Nanobody design against Q9P4D8

The target is the yeast chorismate mutase Q9P4D8 (UniProt): MDFMKPETVLDLGNIRDALVRMEDTIIFNFIERSQFYASPSVYKVNQFPIPNFDGSFLDWLLSQHERIHSQVRRYDAPDEVPFFPNVLEKTFLPKINYPSVLASYADEINVNKEILKIYTSEIVPGIAAGSGEQEDNLGSCAMADIECLQSLSRRIHFGRFVAEAKFISEGDKIVDLIKKRDVEGIEALITNAEVEKRILDRLLEKGRAYGTDPTLKFTQHIQSKVKPEVIVKIYKDFVIPLTKKVEVDYLLRRLEDEEDDDATQKSGGYVDRFLSSGLY

The starting nanobody, numbered sequentially along its chain: QVQLVETGGGLVQPGGSLRLSCTASGFTFSDYDMNWVRQAPGKGLEWLSSIYSSGSTISYADSVKGRFTISRDNAKNTLYLQMNSLQPDDTAVYFCARIEYSTGWVEFDYWGQGTQVTVSS

Folding the sequences together gives this model.
């Protein structure tokens, strides 16, 4: 997909292809993180004497990566969502003006604080090689954590693109639910139990395939370091529910964008008709 | 029971035209976005075109843009693909597919048996 071409971004084949690749990236990142112990010192606030910083070693390292990457336009892209928006800096590269594909409030839909909390409290203990520390590998461990967090964030927040495509396709049904503030109705509309089962079944198959990969056999006790069932559980309990939360939060506000920018961005009163009717 | 039936394939010479049809039953056709997908001999699936349930938004792969036209008639539960300026590398089985947008995912949840298109001199 090409973010300079809106027709390629909400293209359903392109969305599906991106979601499949993000799934593979998450599995690879979990396997890489599984080489390390839990290393709770990485996540402990002020465990290390980092100058002028209150937070964990992971918080500091990730915030520095995001600050540097913002200067080369990473967070100008519509699909990148920062964990630390306050550290972002102006790019020194020429600005790119991406066409508006998502609603104007899309950058406010950010569950990265929840992702970080769940990652450190639930995901790391489930995939780590053991519960102790690896003092000689703290930097490498935190680098693997960053890859996991960034791939989880991209996959979960990609729900905004799926939600926008759904809104364009089924707007009449969704508009009525938004006006009623029917959160459960919106969640039901975006939920399909057979699709969820296919996602989980595919993850189980991929996890089994990676567990038998000869290039990953360097010791017997490392060969199955991330059980396929753990990957499935992480998706079922965290990735899928957080993606649905992103979709619901995006859709509930979708009529705000139509009202707020109708006169300045396009002709017509679609959003104005709905919001001015007082159905909120 | 959801069914999709493709028709209109056949043998055509290079530079020729064909119109494919896909008749849908077992679901409310006007509620669903539809696609055309093809599979050339010995190759994977290639997405070609999408049309939204209302017909308002249409997308094309670069390989067919300007030559192929997707359309739908919701009253007849029928999806169409007009194919012009056909070339030998357009030879494939052509499928119509229904799209499901659910659970943070996009899926082709039903498709037909396909119709063969052969472009040769």
């Amino acid at each position: 997909m090409d973010f300079m071409k809106p027709e390629t971004v909400l293209d359903l084949g392109n969305i599906r292809d991106a979601l499949v690749r993000m799934e593979d990236t998450i599995i690879f990142n979990f396997i890489e993180r599984s080489q390390f112990y839990a290393s709770p010192s990485v996540y402990k606030v002020n465990q290390f004497p980092i100058p002028n910083f209150d937070g964990s070693f992971l918080d500091w390292l990730l915030s520095q990566h995001e600050r540097i990457h913002s200067q080369v336009r990473r967070y100008d892209a519509p699909d990148e969502v920062p964990f630390f928006p306050n550290v972002l800096e102006k790019t020194f590269l020429p600005k790119i003006n991406y066409p508006s594909v998502l609603a104007s409030y899309a950058d406010e839909i950010n569950v990265n604080k929840e992702i970080l909390k769940i990652y450190t409290s639930e995901i790391v203990p489930g995939i780590a090689a053991g519960s102790g520390e690896q003092e000689d590998n703290l930097g490498s461990c935190a680098m693997a954590d960053i890859e996991c967090l960034q791939s989880l964030s991209r996959r979960i927040h990609f729900g905004r693109f799926v939600a926008e495509a759904k809104f364009i396709s089924e707007g009449d049904k969704i508009v009525d639910l938004i006006k009623k503030r029917d959160v459960e109705g919106i969640e039901a509309l975006i939920t399909n139990a057979e699709v969820e089962k296919r996602i989980l079944d595919r993850l189980l198959e991929k996890g089994r395939a990676y567990g038998t990969d000869p290039t990953l056999k360097f010791t017997q006790h490392i060969q199955s370091k991330v059980k396929p069932e753990v990957i499935v559980k992480i998706y079922k309990d965290f990735v899928i529910p957080l993606t649905k939360k992103v979709e619901v939060d995006y859709l509930l506000r979708r009529l705000e964008d139509e009202e707020d920018d109708d006169a300045t961005q396009k002709s017509g009163g679609y959003v104005d008709r709905f919001l001015s009717s007082g159905l909120y | 029971q959801v069914q999709l039936v493709e028709t209109g394939g056949g043998l055509v010479q290079p530079g020729g035209s064909l119109r494919l049809s896909c008749t849908a039953s077992g679901f409310t056709f006007s509620d669903y976005d539809m696609n055309w997908v093809r599979q050339a001999p010995g190759k994977g699936l290639e997405w070609l075109s999408s049309i939204y349930s209302s017909g308002s938004t249409i997308s094309y792969a670069d390989s067919v843009k300007g030559r192929f036209t997707i359309s739908r008639d919701n009253a007849k539960n029928t999806l169409y693909l007009q194919m012009n300026s056909l070339q030998p590398d357009d030879t494939a089985v052509y499928f119509c597919a229904r799209i499901e947008y659910s659970t943070g995912w996009v899926e082709f949840d039903y498709w037909g048996q396909g119709t063969q298109v052969t472009v040769s001199s």

All structures and binding effects described here are computed predictions, not laboratory measurements.

Round 1. The substitution is V to I at position 106, in the binder's CDR3, and the predicted change in binding is a large increase. The starting design cannot be placed reliably on the target, whereas the variant docks with I106 against target L12, I15 and V162. Isoleucine's extra carbon plausibly fills this hydrophobic patch better and anchors the loop. The variant becomes the incumbent.

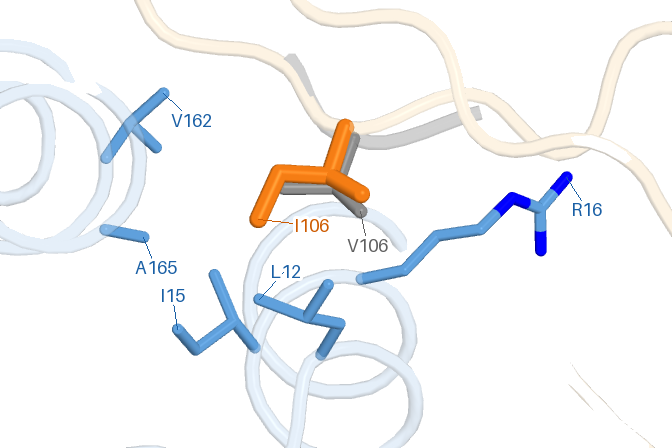
V to I at position 106 beside target L12, I15 and V162, with the old side chain gray, the new one orange and target residues blue. Throughout, dashed lines are the polar contacts of just the one model drawn; the text goes by what most predictions agree on, which may be fewer bonds.

Round 2. After S to T at position 50 and S to K at position 59 in CDR2, with T to S at position 103 in CDR3, predicted binding is about the same. Position 50 only grazes target L12 either way, and K59 has less contact with target D11 than serine does. S103 trades packing against target I240 and K244 for a hydrogen bond to the N192 backbone. Binder E107 gains a salt bridge to target R198, while framework W47 loses its hydrogen bonds to target G13 and D17. Gains and losses may cancel, and the incumbent stays.

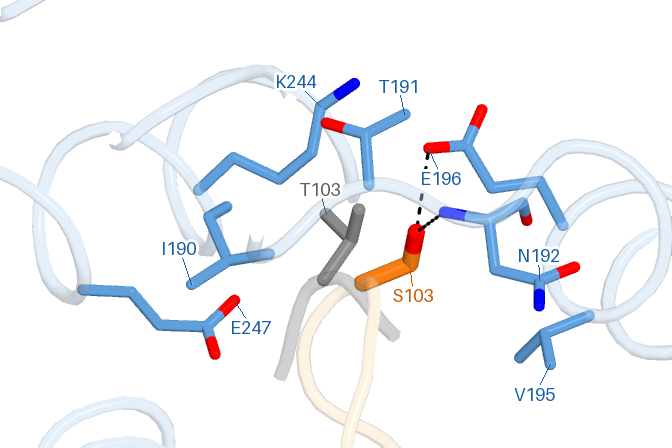
T to S at position 103, with target I190, N192, E196 and K244.

Round 3. The variant with I to L at position 99 and T to S at position 103, both in CDR3, is a weaker predicted binder than the incumbent. L99 meets target L12 as isoleucine does, and S103 again bonds to the target N192 backbone. Binder W47 loses the same hydrogen bonds, while salt bridges form to target K166 and K173. Leucine's different branching may fit less well, but the contacts do not clearly explain the decline. Neither substitution is kept.

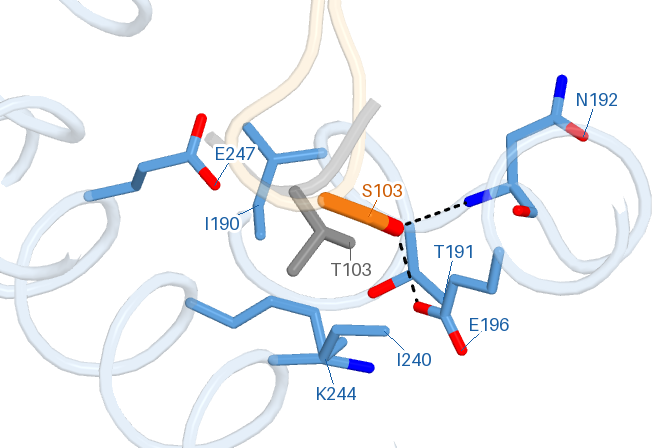
T to S at position 103, among target I190, N192, E196 and I240.

Round 4. With I to T at position 58 and S to F at position 59 in CDR2, plus T to S at position 103, modelled affinity roughly matches the incumbent's. T58 gives up isoleucine's contact with target L12, while F59 reaches target L10 as well as D11, perhaps replacing one hydrophobic contact with another. S103 behaves as in round 2, and binder W47 again loses its hydrogen bonds. The incumbent stands.

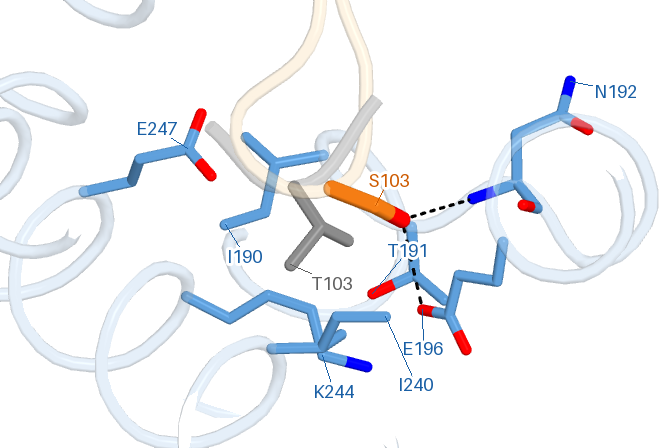
T to S at position 103, near target N192, E196, I240 and K244.

Round 5. Versus the incumbent, the variant with T to S at position 103 and W to F at position 105, both in CDR3, is expected to be the stronger binder. F105 keeps tryptophan's contacts with target L19, V20, I199 and R202 and adds R16, so the smaller ring may sit more comfortably between these helical segments. S103 retains the hydrogen bonds to target E196 and the I190 backbone, although binder K65 loses its salt bridge to target E7. Neither substitution is tested alone, and both pass into the new incumbent.

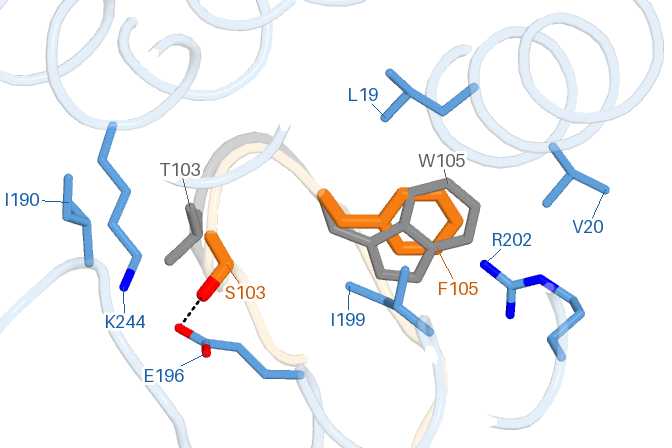
W to F at position 105 and T to S at position 103, with target L19, V20, E196, I199 and R202.

Round 6. The pairing of D to E at position 33, in CDR1, with F to Y at position 105 is predicted to be affinity-reducing. The longer E33 touches target S169 but loses aspartate's hydrogen bond to it. Y105 keeps target L19 and I199 and adds V195, but leaves R16, V20 and R202. The whole binder shifts, and its W47 parts from target G13 and D17. Either larger side chain could be responsible, and both are dropped.

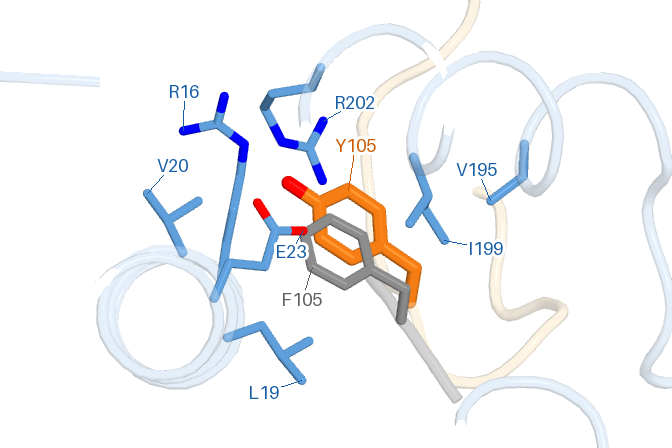
F to Y at position 105, with target R16, L19, V20, V195 and I199.

Round 7. For S to G at position 56, in CDR2, the computed change in binding is essentially none. Neither residue makes lasting contact with the target, which probably explains why the side chain is dispensable. Binder W47 picks up target R16 without evident benefit, and the incumbent keeps serine.

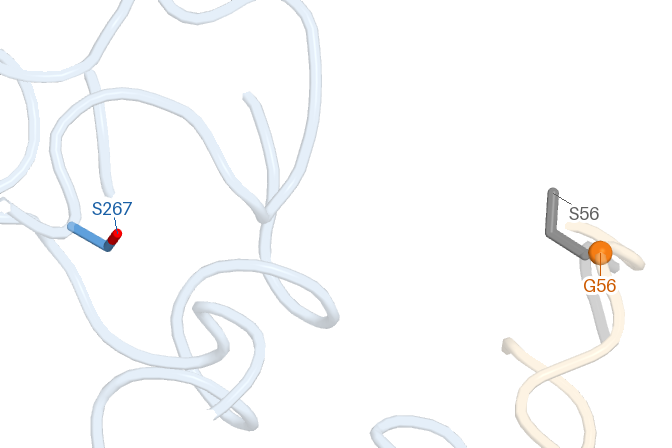
S to G at position 56, with target S267.

Round 8. After S to D at position 30, in CDR1, and F to W at position 105, predicted binding is about the same. Position 30 has no stable target partner before or after. W105 covers much the same hydrophobic surface as phenylalanine, exchanging target R16 for V195, and binder D31 gains a salt bridge to target K173. Both rings seem acceptable here, which cautions against crediting round 5 to phenylalanine alone. The incumbent is unchanged.

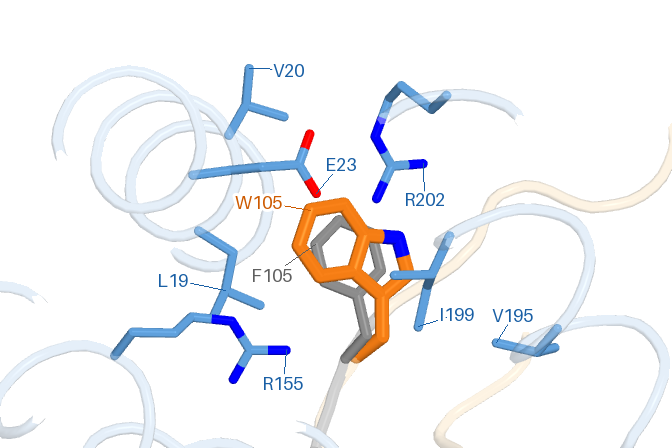
F to W at position 105, with target L19, V20, V195, I199 and R202.

Round 9. The variant with S to Y at position 103, set against the incumbent, is a far weaker predicted binder. Serine lies close against the target, hydrogen-bonding to E196 and pairing backbone to backbone with I190. With tyrosine, no reliable binding arrangement emerges. The likely reason is space: a site that accepts serine or threonine may have no room for an aromatic ring. S103 stays.

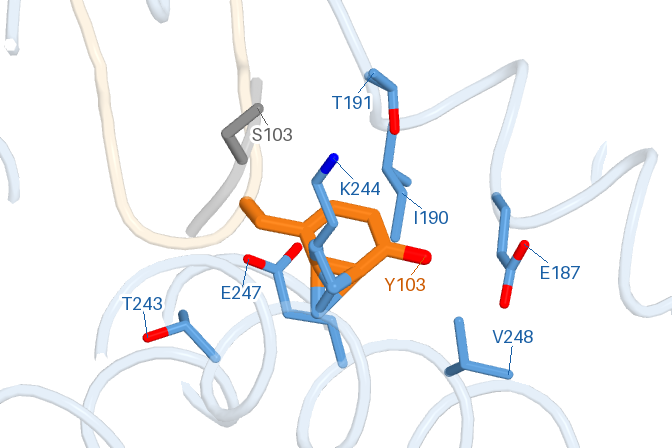
S to Y at position 103, with target I190, T191, K244 and E247.

Round 10. With S to T at position 59, modelled affinity increases relative to the incumbent. Serine only brushes target E7 and D11, whereas threonine rests against E7, L10 and D11 and hydrogen-bonds to D11. Its added methyl group plausibly improves packing while orienting the hydroxyl. Binder D33 and S50 also settle onto target L12, with S50 bonding to its backbone, although binder F108 loses L12 and I106 loses target V162. T59 joins the incumbent.

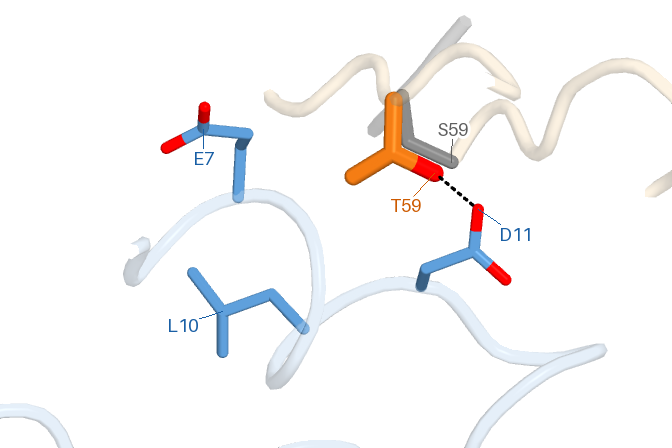
S to T at position 59, with target E7, L10 and D11.

Round 11. Versus the incumbent, the variant with S to T at position 50, T to S at position 59 and F to Y at position 105 is expected to bind far more weakly. T50 lacks serine's hydrogen bond to the target L12 backbone, and S59 keeps the bond to target D11 but not threonine's packing. Binder Y52 also lets go of target L10 and L12. Y105 gains a hydrogen bond to target E23 while leaving R16, V20 and R202. A loosened CDR2 is a plausible cause, though no substitution is isolated. None is kept.

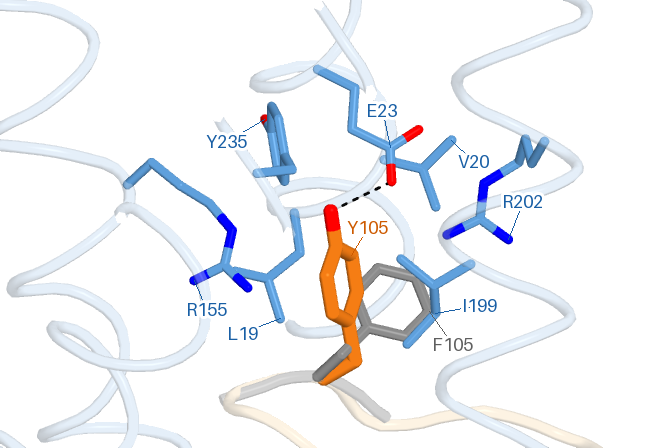
F to Y at position 105, with target L19, E23, R155 and I199.

Round 12. Together, S to G at position 56 and F to Y at position 105 are predicted to be roughly affinity-neutral. Position 56 still has no steady partner. Y105 again lies against target L19, E23, R155 and I199, and its hydrogen bond to E23 may offset the packing it gives up. Since G56 alone is neutral in round 7, tyrosine appears tolerable, which points toward its companion substitutions in rounds 6 and 11. The incumbent remains.

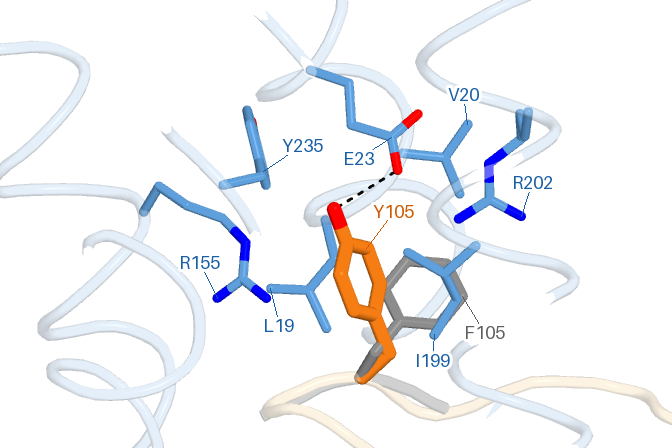
F to Y at position 105, near target V20, E23, R155 and R202.

Round 13. For S to T at position 102 and F to W at position 105, both in CDR3, the predicted change in binding is a large decrease. T102 touches target I190, T191 and N192 but loses serine's hydrogen bond to the N192 backbone and its contact with V195. W105 exchanges target R16 for E23 and V195. Elsewhere, binder D33 and S50 lose interactions with target L12. Because tryptophan is tolerated in round 8, the branched T102, or the combination, probably displaces the loop. Both are discarded.

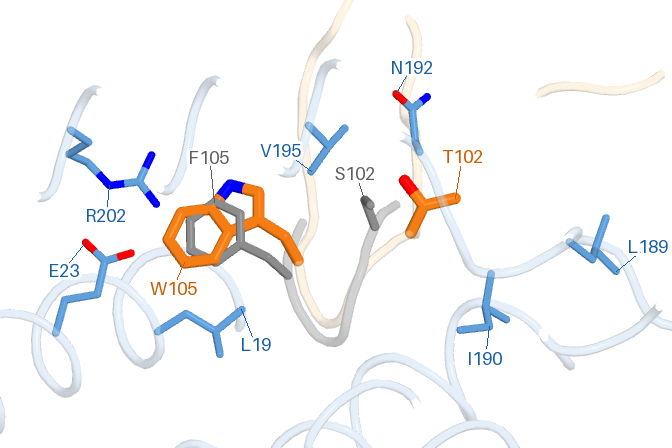
F to W at position 105 and S to T at position 102, with target L19, E23, I190, N192 and V195.

Round 14. After Y to L at position 52 and T to K at position 59, both in CDR2, predicted binding is far weaker. In the incumbent, Y52 hydrogen-bonds to the target L10 backbone and spans L12, A165, I168 and S169, while T59 holds target E7, L10 and D11. The variant has no dependable placement, so its contacts cannot be read. Lysine at 59 appears in a neutral variant in round 2, making the loss of tyrosine's ring and hydroxyl the likelier cause, though losing T59 may contribute. The incumbent is retained.

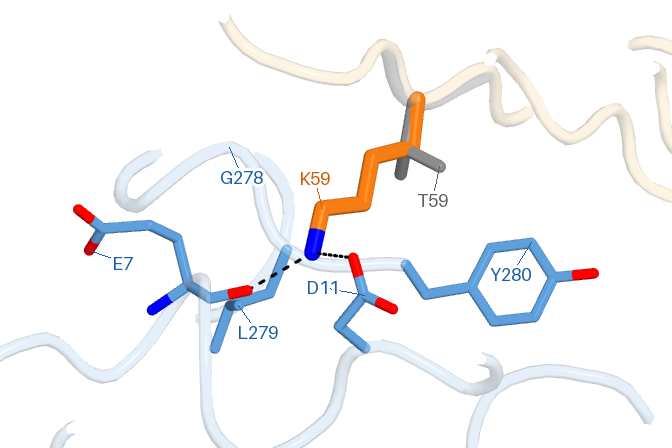
T to K at position 59, with the old binder laid onto the new pose and target E7, D11, L279 and Y280 drawn.

The best design overall carries T59, S103, F105 and I106, and is predicted to bind far better than the start, with a confidently modelled interface: QVQLVETGGGLVQPGGSLRLSCTASGFTFSDYDMNWVRQAPGKGLEWLSSIYSSGSTITYADSVKGRFTISRDNAKNTLYLQMNSLQPDDTAVYFCARIEYSSGFIEFDYWGQGTQVTVSS

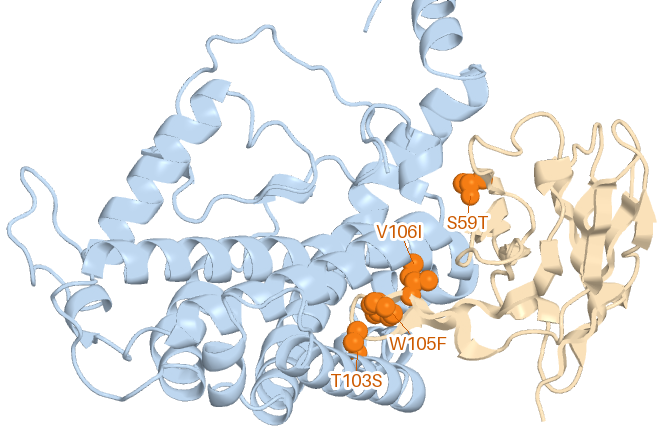
The whole final complex, with the target pale blue, the binder pale orange and side chains that differ from the start as orange spheres.

The predictions favor a binder whose CDR3 fills the target's hydrophobic surface. That means isoleucine at 106 against target L12 and I15, and an aromatic ring at 105 against target L19 and I199. Phenylalanine serves well there, with tryptophan and tyrosine tolerated in some combinations. The neighboring positions suit small hydrogen-bonding residues: S102 for target N192, and S103 for target I190 and E196. Binder E107 adds salt bridges to target R16 and R202, though it is never varied.

In CDR2, the predictions favor threonine at 59 against target E7, L10 and D11, with S50 and Y52 kept for their bonds to the target backbone. Positions 30 and 56 seem to matter little. The clearest thing to avoid is bulk at 103. E33, L52, L99 and T102 each appear only in a weaker predicted combination, and so deserve caution, as does any change that loosens the binder's hold around target L12.